# A helical minibinder against a Sphingomonas DUF1318 protein

A tyrosine just short of the C-terminus, set between an aspartate and a cysteine, marks one end of the binding site on this DUF1318 domain-containing protein from Sphingomonas. From there the site runs across helices whose leucines, valine, threonine and alanine form a largely nonpolar surface bordered by arginines.

Target sequence: MTRALLLGGVLLLAAPGAAQTPALDAARNAGQIGERFDGYIGVASPVTPAVRSQVAAINIRRRTLYSNLAASRSATPQDVGITAGCQLLGRVGPGQAYMLLDGVWRRRGPGQPAPVPDYCG

The binder has 67 residues and meets this surface with its first two helices.

Starting binder sequence: DDDPDDVGLTPDQKFRKRLKKRVMRLQREFGAAKFIGKVLIVSGVVTEEQAKPYVEEGEAEQRAARQ

Predicted starting complex, target first:
């Protein structure tokens, strides 16, 4: 319960009690890691071994999900990942890093919309 | 390929156009709420309890579409 009654904080589905790893969150907010257009987390600048391991673990789980969803739909895991990327890029917050098709790391500016590519609909 | 709608498009524009068609197809097949819920769970962004409303909404949408 923890009296975290209302956070007024992150709106990324931050329901009560939804703590993510602090080190991963810090790296994301510092722009050291970010969402790539292909549905995977990338490392934009040096991170600790712990953060690097957490990123790798998430990417393994994402790859498994994308492969499983693709197997039943005449789709490639890559296209499933890009489709997931459309949603994940929509959740990139101000100051957070992202990479689009051009492979260039950027940061979302304070007044900018979420960096959702045009092919996402 | 000589799609008439490709006249005047650069290779990048053609690529993006074709990618859009595949992405939009997959968005329709997955159901948006159910798909994003699954991605968020495996990403560690949310717990399964926090994702539950998205998954339940997506399943209800799919049931309604089948009816």
């Amino acid at each position: 319960m923890t009296r975290a009654l209302l956070l007024g904080g992150v709106l990324l589905l931050a329901a009560p009690g939804a703590a993510q790893t602090p080190a991963l969150d810090a790296a994301r907010n510092a722009g050291q890691i970010g969402e790539r257009f292909d549905g995977y987390i990338g490392v934009a600048s040096p991170v600790t071994p712990a953060v690097r391991s957490q990123v790798a673990a998430i990417n393994i789980r994402r790859r498994t999900l994308y492969s499983n969803l693709a197997a039943s739909r005449s789709a490639t895991p890559q296209d499933v990942g890009i489709t997931a990327g459309c949603q994940l890029l929509g959740r990139v917050g101000p100051g957070q890093a992202y990479m689009l098709l051009d492979g260039v790391w950027r940061r979302r500016g304070p007044g900018q919309p979420a960096p959702v590519p045009d092919y996402c609909g | 390929d000589d799609d008439p709608d490709d006249v005047g498009l650069t290779p990048d524009q053609k690529f993006r156009k074709r990618l859009k068609k595949r992405v939009m197809r997959l968005q329709r097949e997955f159901g948006a709420a159910k798909f994003i819920g699954k991605v968020l769970i495996v990403s560690g962004v949310v717990t399964e309890e926090q994702a539950k409303p998205y998954v339940e909404e997506g399943e209800a949408e799919q049931r309604a579409a089948r009816q």

Nothing here has been assayed, and all structures and effects on binding are a model's predictions. Each design is made from the running best and compared with it, and its changes carry forward only if it ranks higher.

## Helix 1, from the target's Tyr119 to Arg73

The first design, K20V in helix 1, ranks lower than the start. The binder's Lys20 rests against the target's Tyr119, and valine still reaches that ring, but the binder shifts its position. A long, flexible side chain may suit this contact better than a short, branched one, which is also less comfortable in a helix.

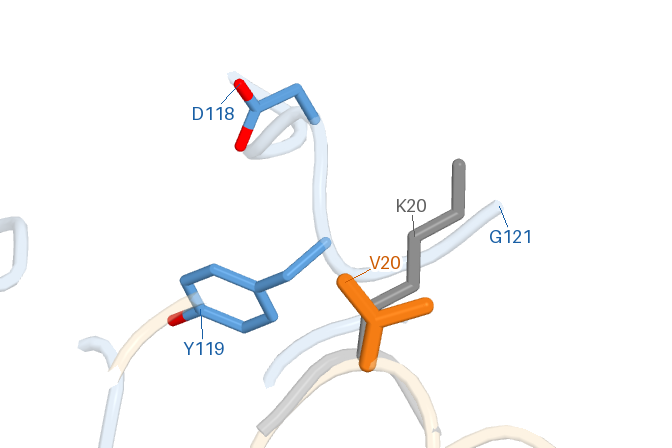
K20V beside the target's Asp118, Tyr119 and Gly121, with the old side chain in gray, the new one in orange and target residues in blue. In every panel, a dashed line is a polar contact in that particular model; the text follows the consensus of the predictions, so the two can differ.

With K20R at the same position, computed binding is essentially unchanged. Arginine lies against Tyr119 as lysine does, and it preserves both reach and positive charge, which probably explains the tie. Lys20 stays.

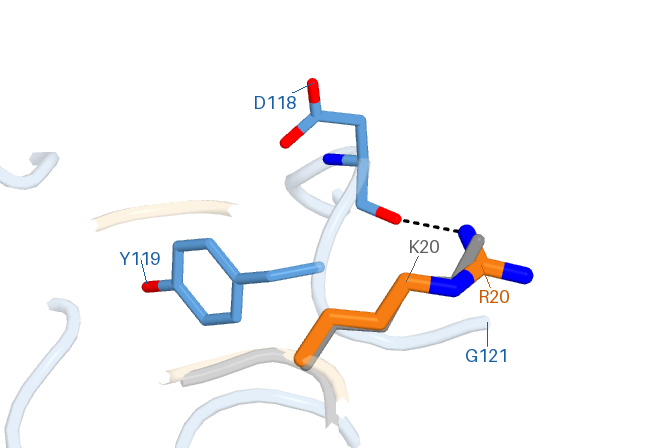
K20R with the target's Asp118, Tyr119 and Gly121.

F30L, toward the end of helix 1, comes out ahead in the prediction and becomes the running best. The phenylalanine covers the target's Leu69, Arg73 and Val80, whereas leucine keeps only the first two, and the binder's Val23 also eases off the target's Thr83. Leucine may fit more easily here, but the contacts alone do not explain the gain.

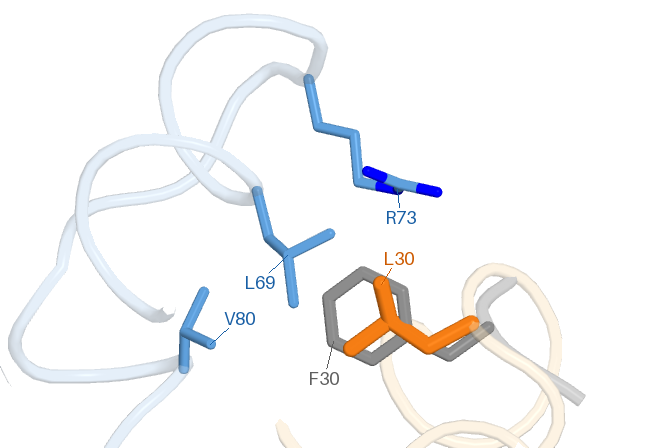
F30L among the target's Leu69, Arg73 and Val80.

Pairing R16S with R22P, both in helix 1, sends computed binding down. Two salt bridges disappear, from the binder's Arg16 to the target's Asp118 and from its Arg22 to the target's Asp79, although the binder's Asp12 picks up the target's Leu101. Proline also tends to disrupt a helix, so the cost could lie in charge, backbone geometry or both.

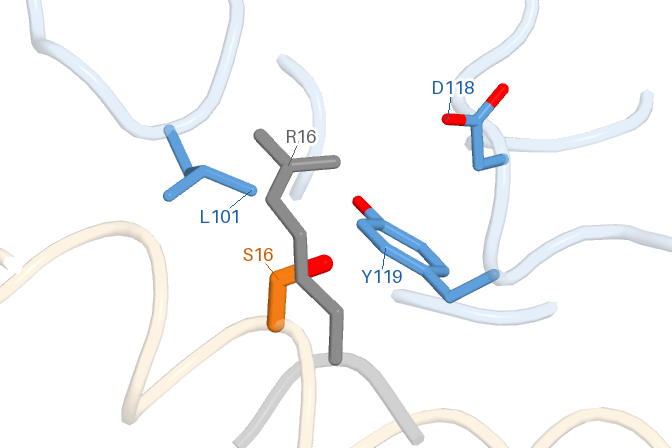
R16S near the target's Leu101, Asp118 and Tyr119.

## Helix 2 and the surface around the target's Leu65 and Gln87

A32G in helix 2, together with Y54T in helix 3, is predicted to be tolerated, with no gain. Ala32 only grazes the target's Gln87, as Tyr54 does its Arg91, and neither replacement holds a lasting contact. There seems to be little to lose at either position.

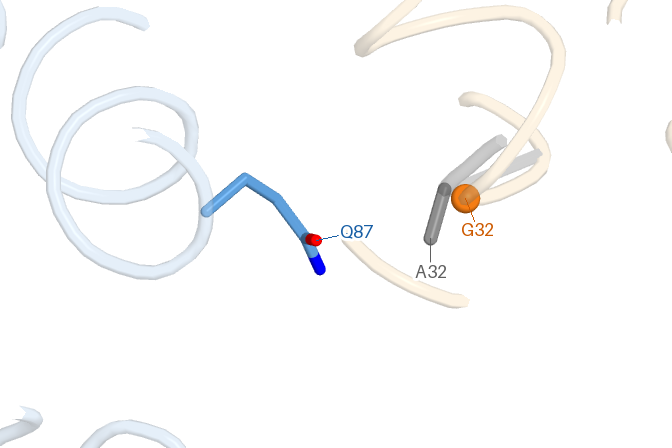
A32G opposite the target's Gln87.

The helix 2 pair I36F and V39S underperforms in silico. Ile36 sits on the target's Gln87 and Leu88, while the phenylalanine leaves Leu88 and spreads to Leu69, Thr83 and Ala84. Serine gives up nearly all of Val39's packing against the target's Leu65 and Leu88. The binder moves, and its Phe35 loses the target's Val80, Thr83 and Ala84. The two rings may compete for one patch, and a polar serine is probably a poor partner for leucines.

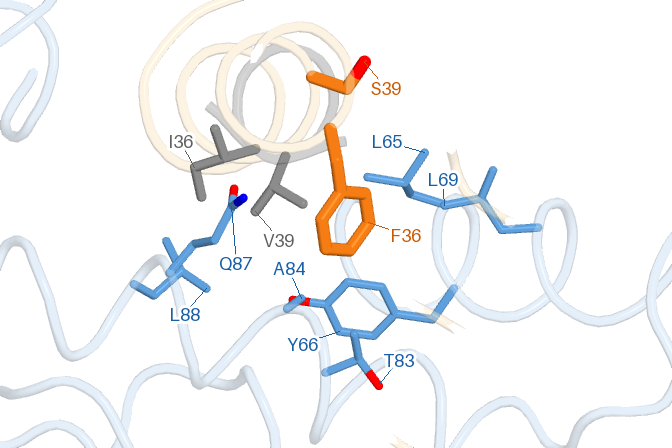
I36F and V39S with the target's Leu65, Tyr66, Leu69, Thr83, Ala84, Gln87 and Leu88.

K20H in helix 1 with V42Q in helix 2 comes out behind in the prediction. Histidine keeps the contact with the target's Tyr119 and adds a hydrogen bond to its backbone. Gln42 retains the target's Leu65 and a backbone hydrogen bond to Arg61, but loses valine's packing against Arg61 and Arg62. That loss is a plausible cause, though the two changes cannot be separated.

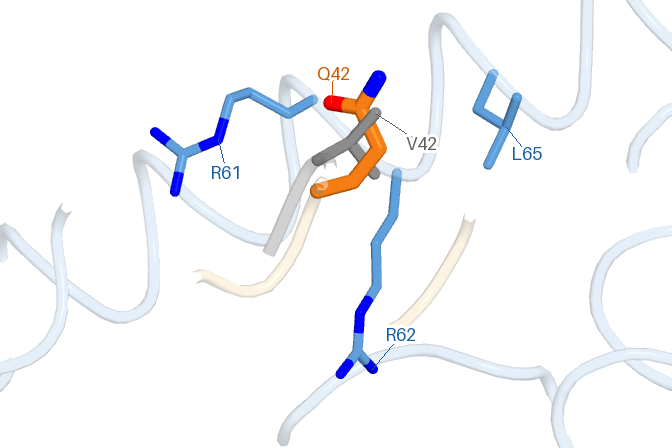
V42Q beside the target's Arg61, Arg62 and Leu65.

Combining V23Y in helix 1 with K38M in helix 2 is predicted to be severely damaging. In the running best, Val23 lightly brushes the target's Ile82, Thr83, Cys86, Tyr119 and Cys120, and Lys38 leans on its Leu65. The changed binder cannot be placed reliably, so there are no new contacts to read. One guess is that tyrosine is too large for such an enclosed position.

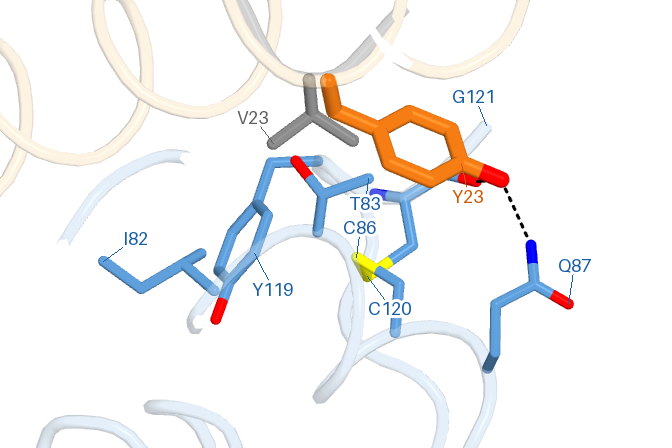
V23Y with the target's Ile82, Thr83, Cys86, Gln87, Tyr119, Cys120 and Gly121.

## The central patch around the target's Thr83

F15I in helix 1 and F35T in helix 2 together rank about level with the running best. Isoleucine loosens Phe15's contact with the target's Leu101. Phe35 spans the target's Tyr66, Leu69, Val80, Thr83 and Ala84, of which threonine keeps only Ala84. Elsewhere the binder's Glu29 gains a backbone hydrogen bond to the target's Arg73, and its Val42 leaves the target's Leu65. For all its contacts, the ring at 35 appears dispensable.

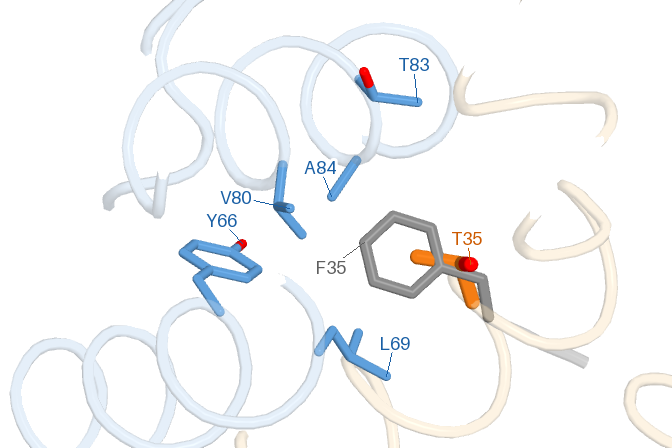
F35T facing the target's Tyr66, Leu69, Val80, Thr83 and Ala84.

When F35R is paired with Y54E in helix 3, computed binding goes down. Neither new side chain settles on the target. The binder shifts, its Lys38 leaving the target's Leu65 and its Thr47 meeting the target's Gln20. A likely reason is that the patch under position 35 is too nonpolar to accommodate a charge, though Glu54 may contribute.

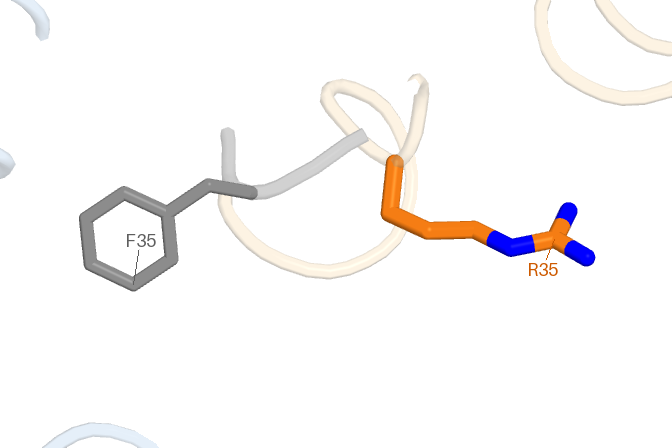
F35R, with the old binder laid onto the new pose and no target residue close enough to draw.

L26E in helix 1, with V45R in the loop after helix 2, leaves the ranking about where it is. Leu26 covers the target's Ala75, Asp79, Val80 and Thr83, while glutamate keeps Thr83 and forms a salt bridge with Arg73. Arg45 retains valine's contact with the target's Gln20 and pairs with the target's Glu35, but also approaches the like charge of its Arg28. Gains and losses may simply cancel.

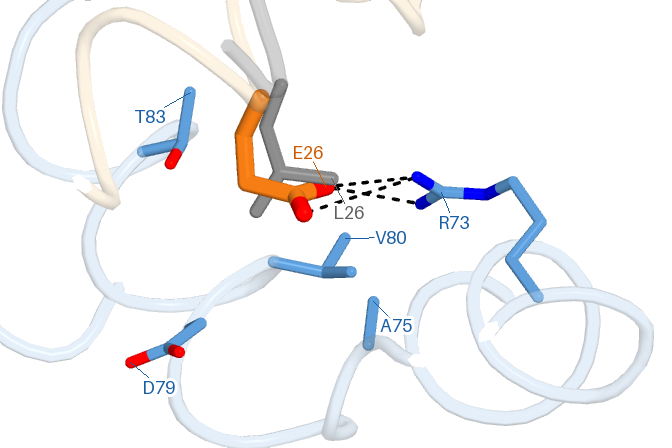
L26E with the target's Arg73, Ala75, Asp79, Val80 and Thr83.

A design with a tyrosine added to each interface helix, Q27Y and V42Y, ranks lower. Position 27 trades a hydrogen bond to the backbone of the target's Cys120 for packing on Thr83 and Gln87 and a hydrogen bond to the latter. Tyr42, like glutamine before it, stops packing against the target's Arg61 and Arg62, and the binder's Ser43 loses its hydrogen bond to Arg62. New contacts from the binder's Met24 and Val39 apparently do not compensate.

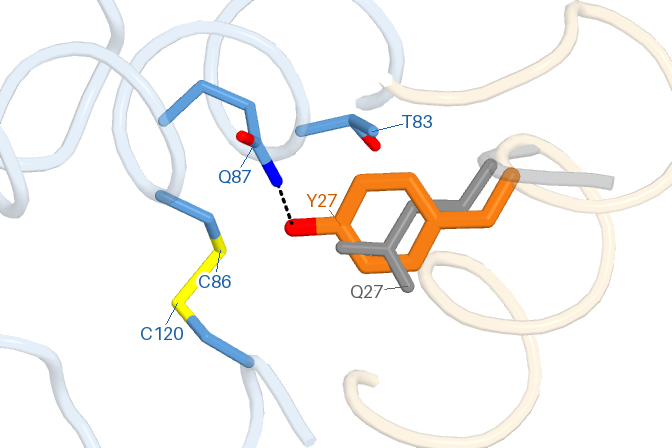
Q27Y near the target's Thr83, Cys86, Gln87 and Cys120.

R25Y in helix 1 with F35L in helix 2 outperforms the running best in silico, and both changes carry forward alongside F30L. Arg25 touches the target's Ser74 and hydrogen bonds to its backbone, whereas tyrosine only skims Arg73. Leu35 narrows the phenylalanine's footprint to the target's Thr83 and Ala84, and the binder's Val39 now reaches the target's Tyr66. A smaller hydrophobic residue may let helix 2 seat better, although neither change is tested alone.

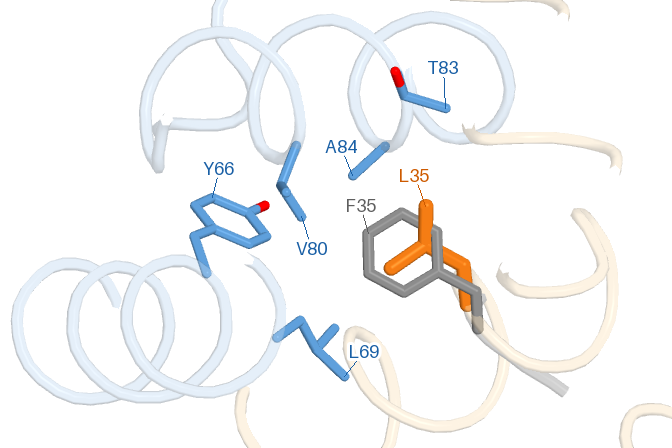
F35L facing the target's Tyr66, Leu69, Val80, Thr83 and Ala84.

## The target's Ile82 and the bordering arginines

With L19F in helix 1 and L40F in helix 2, computed binding drops sharply. Phe19 keeps leucine's partners on the target, Ile82 and Tyr119, and adds the target's Phe37 and Leu101, while position 40 stays on the target's Arg91. The binder is displaced, its Val23 meeting the target's Cys86 and its Ile36 losing Arg91. The extra bulk seems to push the helices out of their preferred position.

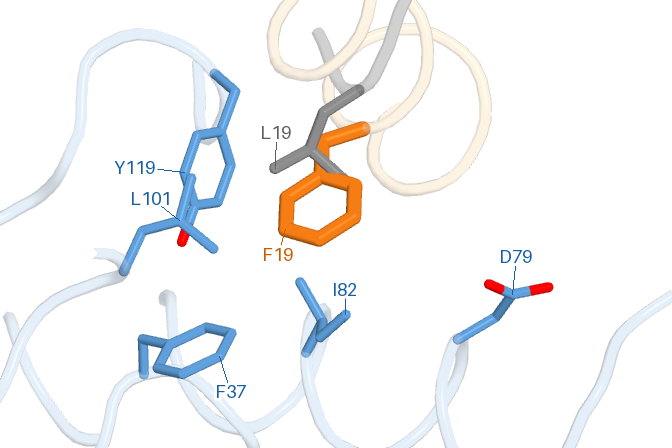
L19F among the target's Phe37, Asp79, Ile82, Leu101 and Tyr119.

I36L and S43D, both in helix 2, are predicted to be advantageous as a pair and join the running best. Leu36 touches the same target residues as isoleucine: Gln87, Leu88 and Arg91. Asp43 turns serine's hydrogen bond with the target's Arg62 into a salt bridge, while a backbone hydrogen bond to Gln20 goes. The binder also gains a salt bridge from Glu29 to the target's Arg73, and packing from Ala32 and Lys38 onto the target's Gln87 and Leu69, respectively. Matching an acid to this basic border is an attractive explanation, but Leu36 may share the credit.

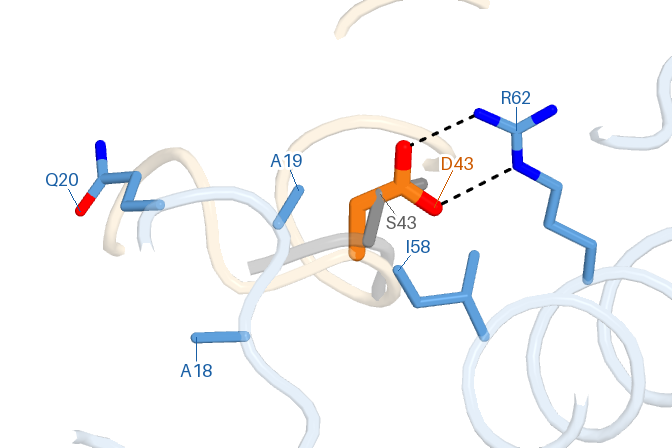
S43D with the target's Ala18, Ala19, Gln20, Ile58 and Arg62.

L19I with L40W comes out far behind in the prediction. Position 19 still meets the target's Ile82 and Tyr119, position 40 still meets its Arg91, and the binder's Val23 gains the target's Cys86. These contacts do not account for so large a fall. Since both designs that replace these leucines fare badly, the exact shape of at least one probably matters.

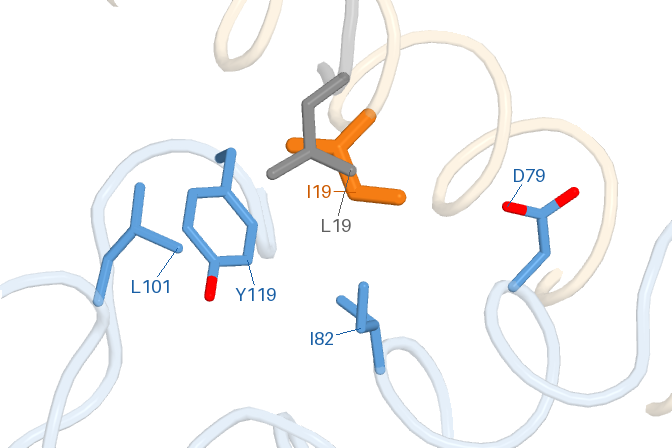
L19I beside the target's Asp79, Ile82, Leu101 and Tyr119.

The neighbouring helix 2 changes K38I and V39W rank far lower. Lys38 lies along the target's Leu65 and Leu69, while isoleucine hardly reaches Leu65. Val39 nestles among the target's Arg62, Tyr66 and Leu88, while tryptophan finds no stable partner. The binder shifts, and its Ala32 and Leu35 come away from the target's Gln87 and Ala84. Most likely the indole cannot fit the space that valine fills.

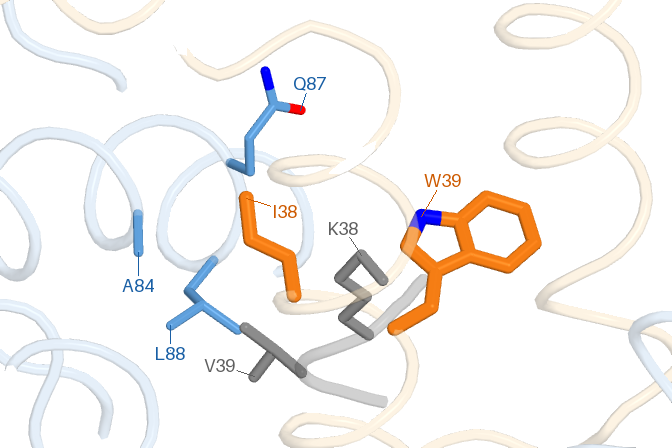
V39W and K38I, with the old binder laid onto the new pose near the target's Ala84, Gln87 and Leu88.

Back on helix 1, K20V combined with E29W underperforms in silico. Val20 again stays on the target's Tyr119. Trp29 still lies against the target's Arg73 and makes a backbone hydrogen bond to it, but the salt bridge is gone. The binder's Leu30 also loses Arg73, while its Val42 regains the target's Leu65. Because K20V alone ranks lower in the starting binder, the tryptophan need not be responsible.

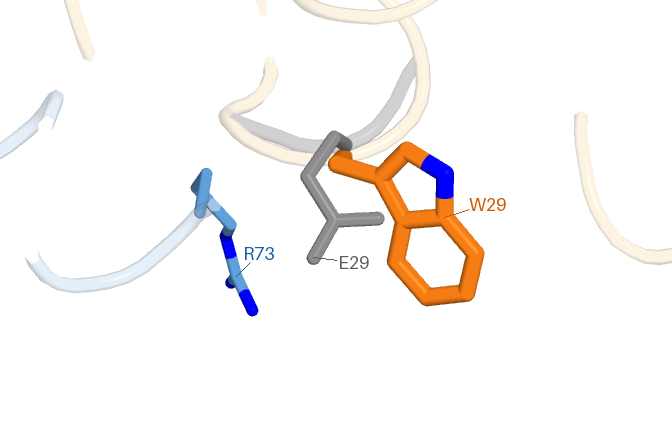
E29W next to the target's Arg73.

V23I in helix 1 makes no clear difference to computed binding and is not kept. The added carbon turns light touches on the target's Ile82 and Thr83 into proper packing, and the binder's Val42 picks up the target's Leu65. There appears to be room for a slightly larger side chain, but little reward for filling it.

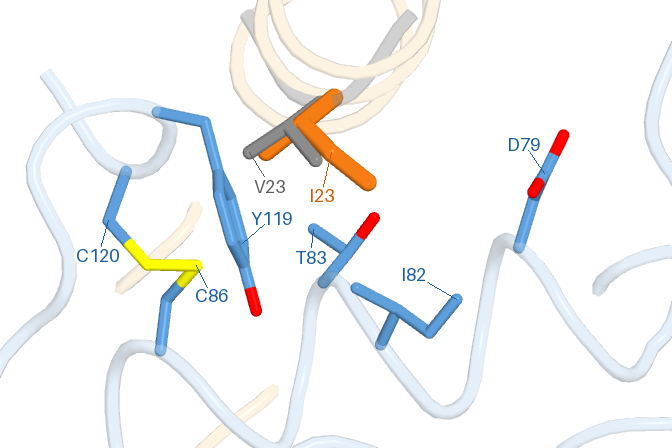
V23I among the target's Asp79, Ile82, Thr83, Cys86, Tyr119 and Cys120.

## The whole interface

The best design overall is the one completed by I36L and S43D, which also carries R25Y, F30L and F35L. It ranks far higher than the start, and its interface is predicted with confidence.

Final binder sequence: DDDPDDVGLTPDQKFRKRLKKRVMYLQRELGAAKLLGKVLIVDGVVTEEQAKPYVEEGEAEQRAARQ

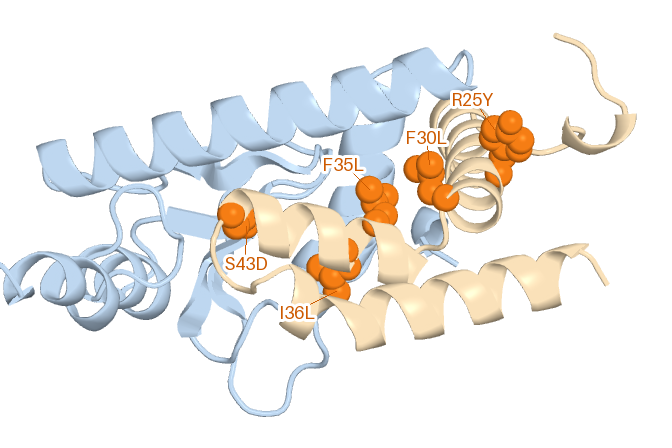
The final complex, with the target in pale blue, the binder in pale orange and side chains that differ from the start as orange spheres.

The predictions favor two helices that present medium-sized aliphatic side chains. On helix 1, Leu19 meets the target's Ile82 and Tyr119, Leu26 lies over its Val80 and Thr83, and Leu30 rests on its Arg73, with valine or isoleucine at position 23. On helix 2, Leu35 covers the target's Thr83 and Ala84, Leu36 and Leu40 share the stretch from its Gln87 to Arg91, and compact valines at 39 and 42 sit by its Arg62.

Around that core, the favored design matches the target's charges, with Asp43 against Arg62, Glu29 against Arg73 and Arg22 against Asp79. The predictions also prefer lysine or arginine at binder position 20, beside the target's Tyr119.

What to avoid is less certain, since most changes come in pairs. The predictions most strongly disfavor designs that put a large aromatic at 23 or 39, or that replace Leu19 and Leu40 together. Designs with valine at 20, proline at 22, arginine at 35, serine at 39 or a larger residue at 42 also fall behind. On this target, modelled binding tends to reward a compact fit with complementary charges at the edge more than added bulk.